The target is a bacterial dodecin domain-containing protein.

Target sequence: MSVVKIIELVGESPIGWEDAMKQIIAEAQKTLRGITRIGVVEQDVRMINDKIDVWRVRAQVSFRIERSDNDKD

Starting nanobody, numbered sequentially along the chain: QVQLVESGGGLVQPGGSLRLSCAASGFSFSDYHMTWVRQAPGKGPEWIATITIGSRTFYADSTKGRFTISRDNAKNTLYLQMTSLKPEDTALYYCARELPGYPPVEGIDYRGPGTQVTVSS

Backbone model:
Amino acid sequence: MSVVKIIELVGESPIGWEDAMKQIIAEAQKTLRGITRIGVVEQDVRMINDKIDVWRVRAQVSFRIERSDNDKD
Amino acid sequence: QVQLVESGGGLVQPGGSLRLSCAASGFSFSDYHMTWVRQAPGKGPEWIATITIGSRTFYADSTKGRFTISRDNAKNTLYLQMTSLKPEDTALYYCARELPGYPPVEGIDYRGPGTQVTVSS
Repeated sequence: MSVVKIIELVGESPIGWEDAMKQIIAEAQKTLRGITRIGVVEQDVRMINDKIDVWRVRAQVSFRIERSDNDKD
Repeated sequence: QVQLVESGGGLVQPGGSLRLSCAASGFSFSDYHMTWVRQAPGKGPEWIATITIGSRTFYADSTKGRFTISRDNAKNTLYLQMTSLKPEDTALYYCARELPGYPPVEGIDYRGPGTQVTVSS
């Protein structure tokens, strides 16, 4: 049975949801290895005075647990 | 009529600091994302930072950690606080207003004449 770890990240963008997801990917890649999937939990748009402020994505980043003593053999 | 007028540029030594200001008039300042762009001689425009109508901030990698964008909607003024200045920061710095939903620089529909920042020993 393989095990992955999941963390949640929120990305924001003045441009759109695709760019917000790209920011999440870039941030995750700075500290994590073995990323297997990134799932969107929520997408929304923050509105202020009937105008778009930012596009937001909340996502779950899945990555392999890299260190397992069972795998050394 | 839309006006954007930058100030606060000048000559500064490497490692120094400057605060740029941009006075806006002729439009509802609080309804627009605002952006700083710079252009060095012989180079294309370079996006520096954007602040949204909700005061969320976004920075180019080249200036992240050294520059801070802010806005005061009551004074219709945009700011750029620059620290740890380097010779490669020498450029004409422009204040710009952004149309929503466009990539940085591509959504600029009005910009000011700019203020010169020169970083030299």

All structures and binding effects described here were computed, and none was measured.

## Variant 1: I53Y

The first replacement was I53Y in the nanobody's CDR2, where isoleucine lay against the target's I48, K51 and D53. It came out behind the starting sequence in the prediction and was dropped. No reliable binding pose emerged, possibly because the space that held isoleucine could not take a long aromatic side chain.

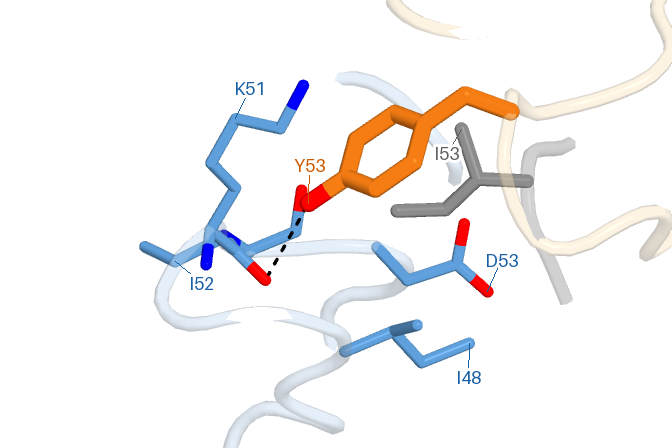
I53Y beside target I48, K51, I52 and D53, with the old side chain in gray, the new one in orange and target residues in blue. Only one of the repeated predictions is pictured each time, with dashes for its possible hydrogen bonds; the description keeps to bonds found in a majority of the models.

## Variant 2: P103T

In CDR3, P103T replaced a proline that rested on the target's I15. Predicted binding was essentially unchanged, so the starting design remained the parent sequence. Threonine only grazed I15, which suggests that close packing from this position mattered little.

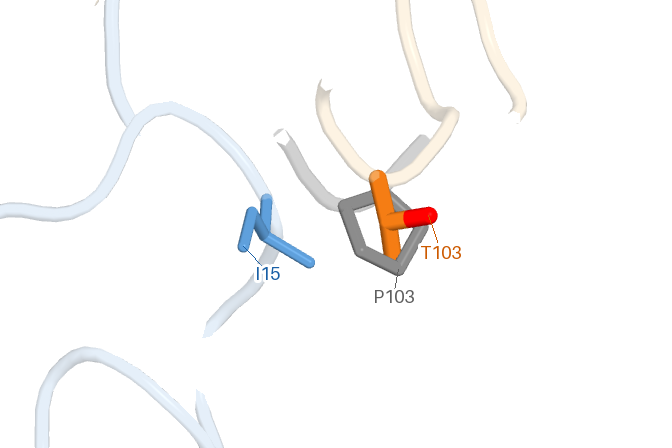
P103T next to target I15.

## Variant 3: I108P

I108P put proline near the end of CDR3, where isoleucine had no lasting contact with the target. Predicted binding improved, and this variant became the parent sequence.

Proline made no steady contact either. Elsewhere, however, the nanobody's T50 now met target P14, its D61 formed a salt bridge with target K30, and its K64 no longer sat near that lysine's like charge. Proline restricts the backbone, so it may have acted indirectly by altering how the loop and nanobody sat.

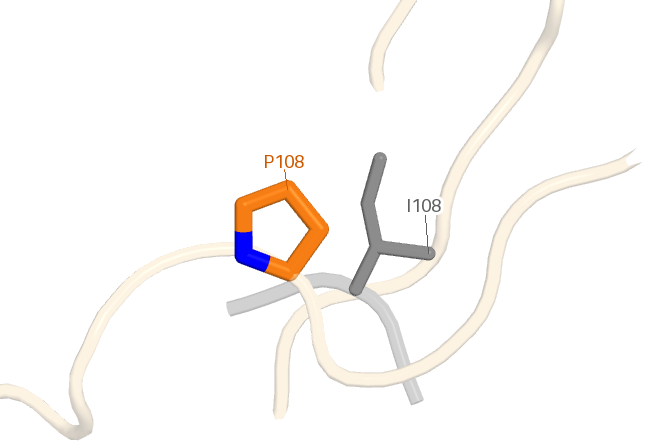
I108P, with no target residue near enough to be drawn.

## Variant 4: P100G

In the new parent sequence, P100 of CDR3 leaned on the target's K51, and P100G removed its ring. The two sequences came out about level in the prediction, and proline was retained. Glycine had no stable target contact, while the nanobody's T52 gained one with target P14. The bridge from D61 to target K30 disappeared, hinting that it was not essential.

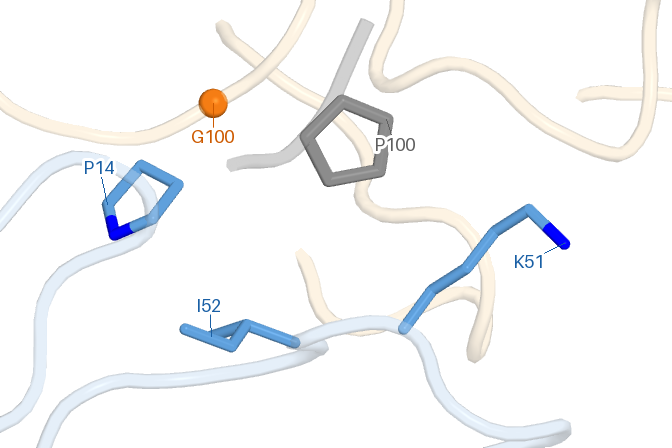
P100G with target P14, K51 and I52.

## Variant 5: P100V

P100V exchanged the same proline, beside target K51, for a branched hydrophobic residue. Predicted binding hardly moved, and the parent sequence stood. Valine touched both K51 and I52 of the target, and the D61 salt bridge was again lost. With proline, glycine and valine faring alike, this position appeared permissive.

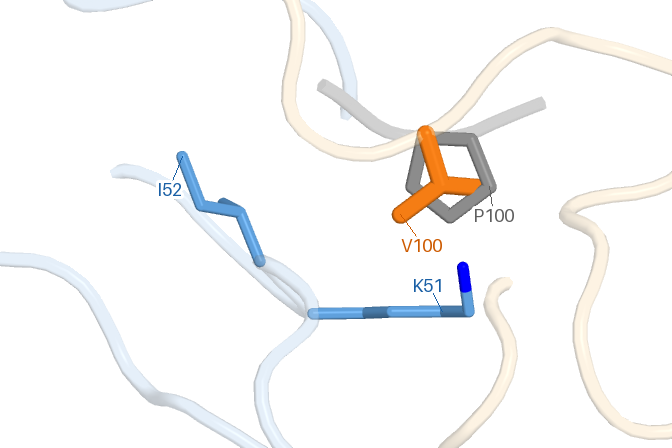
P100V alongside target K51 and I52.

## Variant 6: G54Y

G54Y added an aromatic side chain in CDR2, where the glycine backbone hydrogen-bonded to the target's D53. The variant fell far behind in the prediction and was discarded. It could not be placed on the target with confidence. Tyrosine may have crowded the target strand, or disfavored a backbone shape that glycine adopts easily.

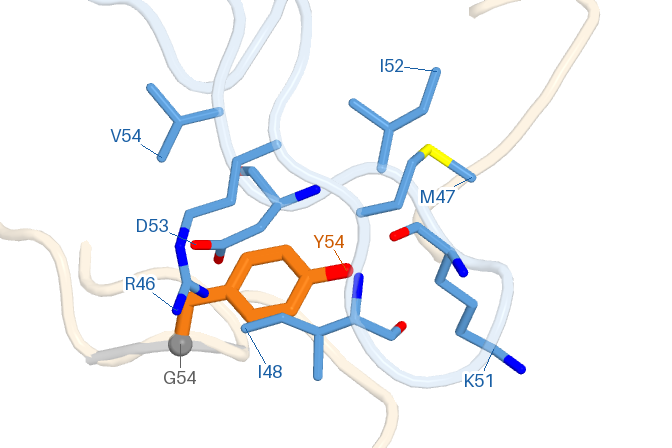
G54Y laid onto the parent sequence's pose, among target R46, M47, I48, K51, I52, D53 and V54.

## Variant 7: E98Y

E98Y replaced a glutamate at the start of CDR3 that had no steady partner on the target. This variant came out ahead in the prediction and became the parent sequence, carrying I108P with it.

Tyrosine packed against target I15, and the nanobody's P104 gained contacts with target G16 and W55. An aromatic ring probably suited the hydrophobic I15 better than a carboxylate did, and the extra packing further along the loop may have contributed.

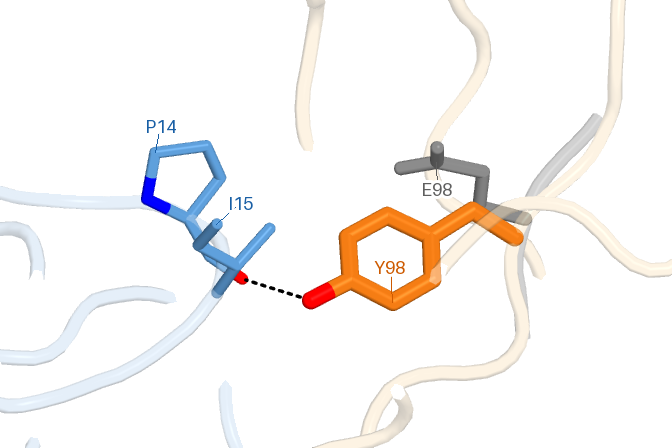
E98Y near target P14 and I15.

## Variant 8: G54K

G54K placed a flexible, positively charged side chain on the CDR2 glycine whose backbone bonded to target D53. Predicted binding was greatly reduced, so glycine stayed. Again there was no dependable pose. Since lysine and tyrosine differ so much chemically, lack of room or a need for glycine's backbone geometry seemed a likelier explanation than charge.

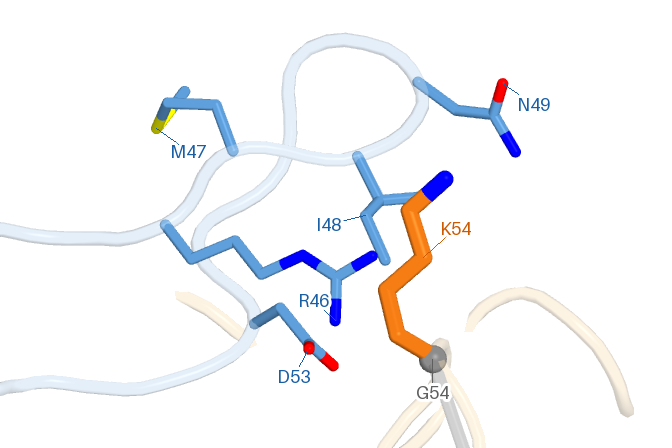
G54K superimposed on the parent sequence's pose, with target R46, M47, I48, N49 and D53.

## Variant 9: R56S

R56 in CDR2 formed a salt bridge with target E12 and lay against target V54, and R56S shortened it considerably. The prediction showed no real difference, and the replacement was not adopted. Serine lost both contacts but hydrogen-bonded to target R46. That bond may have offset the loss, or the salt bridge may have been worth little, as is common near solvent.

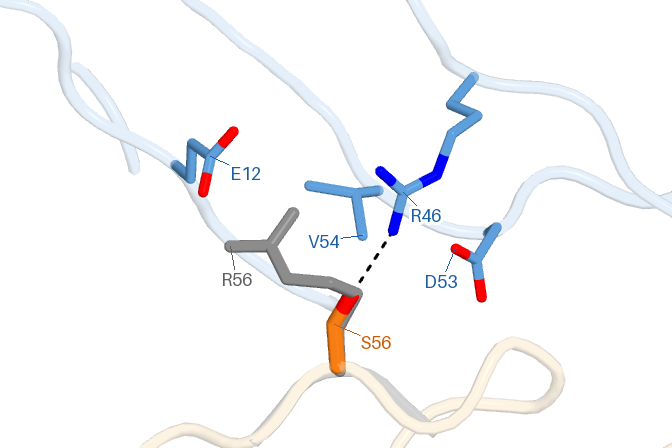
R56S with target E12, R46, D53 and V54.

## Variant 10: H33Y

H33Y enlarged a CDR1 histidine that touched target P14 and D53 and hydrogen-bonded to the D53 backbone. Predicted binding was reduced, and the parent sequence was kept.

Tyrosine preserved those interactions and added a hydrogen bond to the backbone of target I52. The nanobody also gained a salt bridge from D31 to target K51, and packing from T52 and I53 onto target D53 and I48, respectively. These added contacts did not explain the setback.

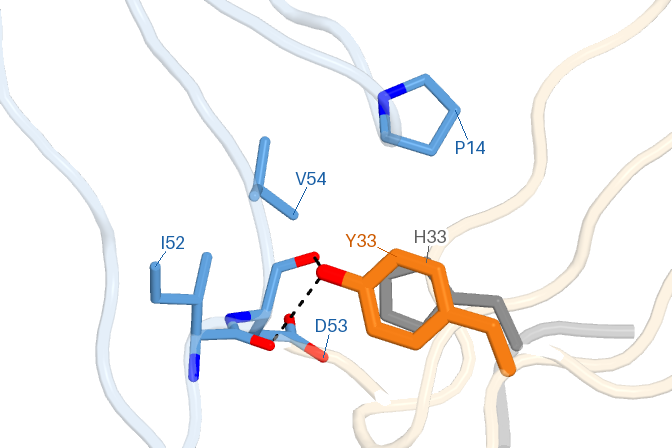
H33Y among target P14, I52, D53 and V54.

## Variant 11: Y98W

Y98W put a larger ring system at the CDR3 position where tyrosine rested on target I15. It finished roughly even with the parent sequence in the prediction, so tyrosine remained. Tryptophan reached target P14 as well as I15. Covering I15 may have been what counted, and either aromatic residue could do that.

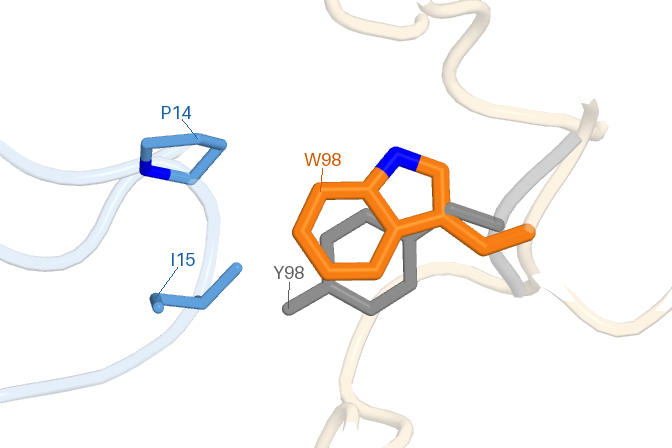
Y98W beside target P14 and I15.

## Variant 12: V105L

V105L lengthened a CDR3 valine that made no persistent target contact. Predicted binding was improved, and the replacement joined I108P and E98Y in the parent sequence. Leucine also lacked a steady contact, and the nanobody's P104 stopped touching target G16. The contacts did not account for the gain, although better packing within the nanobody is one possibility.

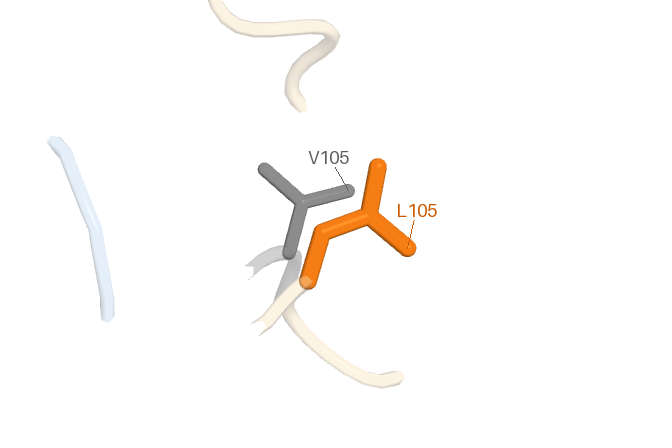
V105L, with no target residue close enough to show.

## Variant 13: T52K

T52K introduced lysine where a CDR2 threonine sat against target P14 and hydrogen-bonded to target D53. Predicted binding dropped sharply, and the variant was set aside. Its placement on the target was uncertain. Although lysine can pair with aspartate, it was probably too long for this spot and unable to reproduce the short hydroxyl group's bond.

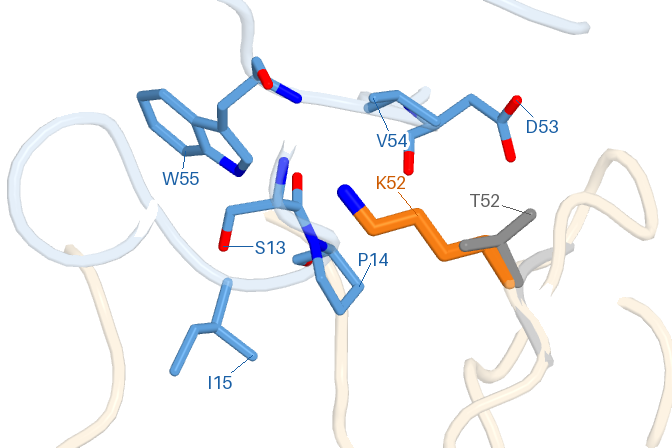
T52K overlaid on the parent sequence's pose, with target S13, P14, I15, D53, V54 and W55.

## Variant 14: D31T

D31T removed a negative charge from CDR1, at a residue lying against the target's K51. This left predicted binding about the same, and aspartate was retained. Threonine still touched K51, so an opposite charge did not seem necessary there.

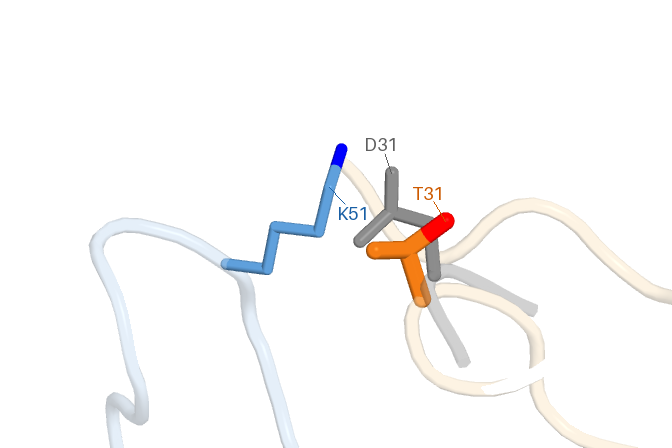
D31T next to target K51.

## Variant 15: H33I

H33I made the CDR1 histidine aliphatic. In the current parent sequence, it packed against target P14 and D53 and hydrogen-bonded to the backbone of each. The variant came out far behind in the prediction and was not carried forward.

Isoleucine merely brushed target P14 and I52. The nanobody's Y102 and P104 lost contact with target W55, although its T52 and I53 gained interactions with target D53. Losing the side-chain hydrogen bonds probably hurt, but tyrosine had offered such bonds and still trailed, so histidine's size and shape likely mattered too.

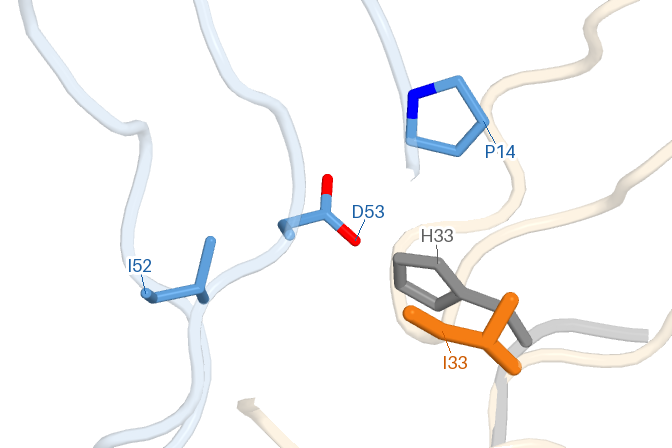
H33I with target P14, I52 and D53.

## Variant 16: G101F

G101F added a phenyl ring to a CDR3 glycine that only skimmed target I52 and W55. Predicted binding was reduced, leaving the parent sequence in place.

Phenylalanine lay against target K51, which also gained a salt bridge with the nanobody's D31. The nanobody's H33 and the backbone of its P100 formed new hydrogen bonds to the backbone of target I52. The contacts gave no clear reason for the decline, though the loop may have needed glycine's flexibility.

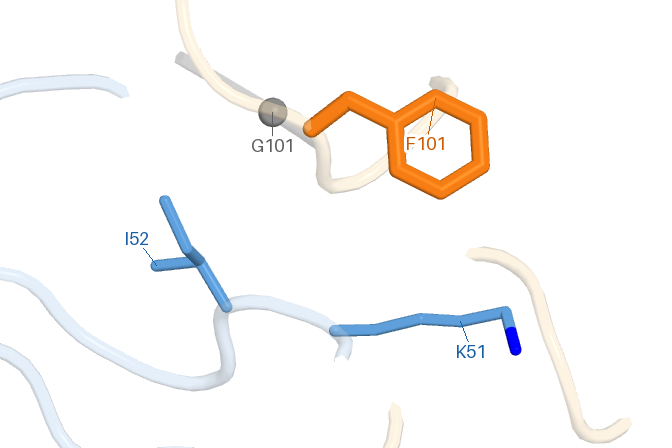
G101F near target K51 and I52.

## The final sequence and what the predictions favor

The best design combined E98Y, V105L and I108P. It came out far ahead of the start in the prediction, with a confidently modelled interface.

Final sequence: QVQLVESGGGLVQPGGSLRLSCAASGFSFSDYHMTWVRQAPGKGPEWIATITIGSRTFYADSTKGRFTISRDNAKNTLYLQMTSLKPEDTALYYCARYLPGYPPLEGPDYRGPGTQVTVSS

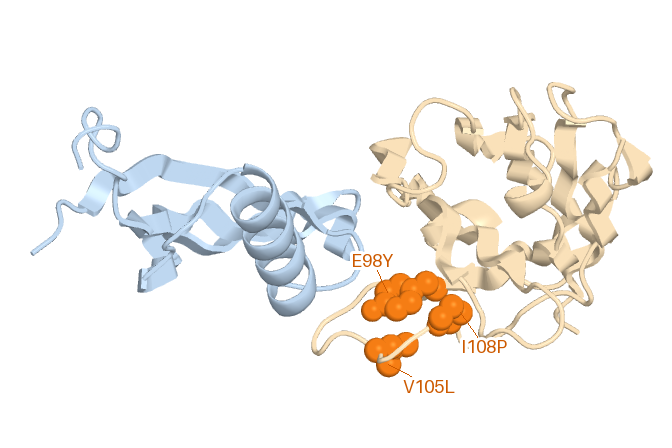
The whole final complex, with the target in pale blue, the nanobody in pale orange and the side chains from E98Y, V105L and I108P as orange spheres.

The predictions favor a binder that meets the target's P14 and D53 with compact, closely fitting residues: histidine at 33 to bond to the target backbone, threonine at 52 to bond to D53, and glycine at 54 to do so through its own backbone. Around them, the nanobody's I53 packed against target K51 and D53, and its F58 covered target E12, S13, P14 and V54.

In CDR3, they favor an aromatic residue at 98 over target I15, while Y102 and P104 lay against target W55 in the final model. Leucine at 105 and proline at 108 were preferred despite having no steady target contact. Nanobody positions 31, 56, 100 and 103 tolerated the replacements tried.

The predictions argue against bulky side chains at nanobody positions 52, 54 and 101, tyrosine at 53, and exchanging H33 for tyrosine or isoleucine, even where such a change adds contacts to the model.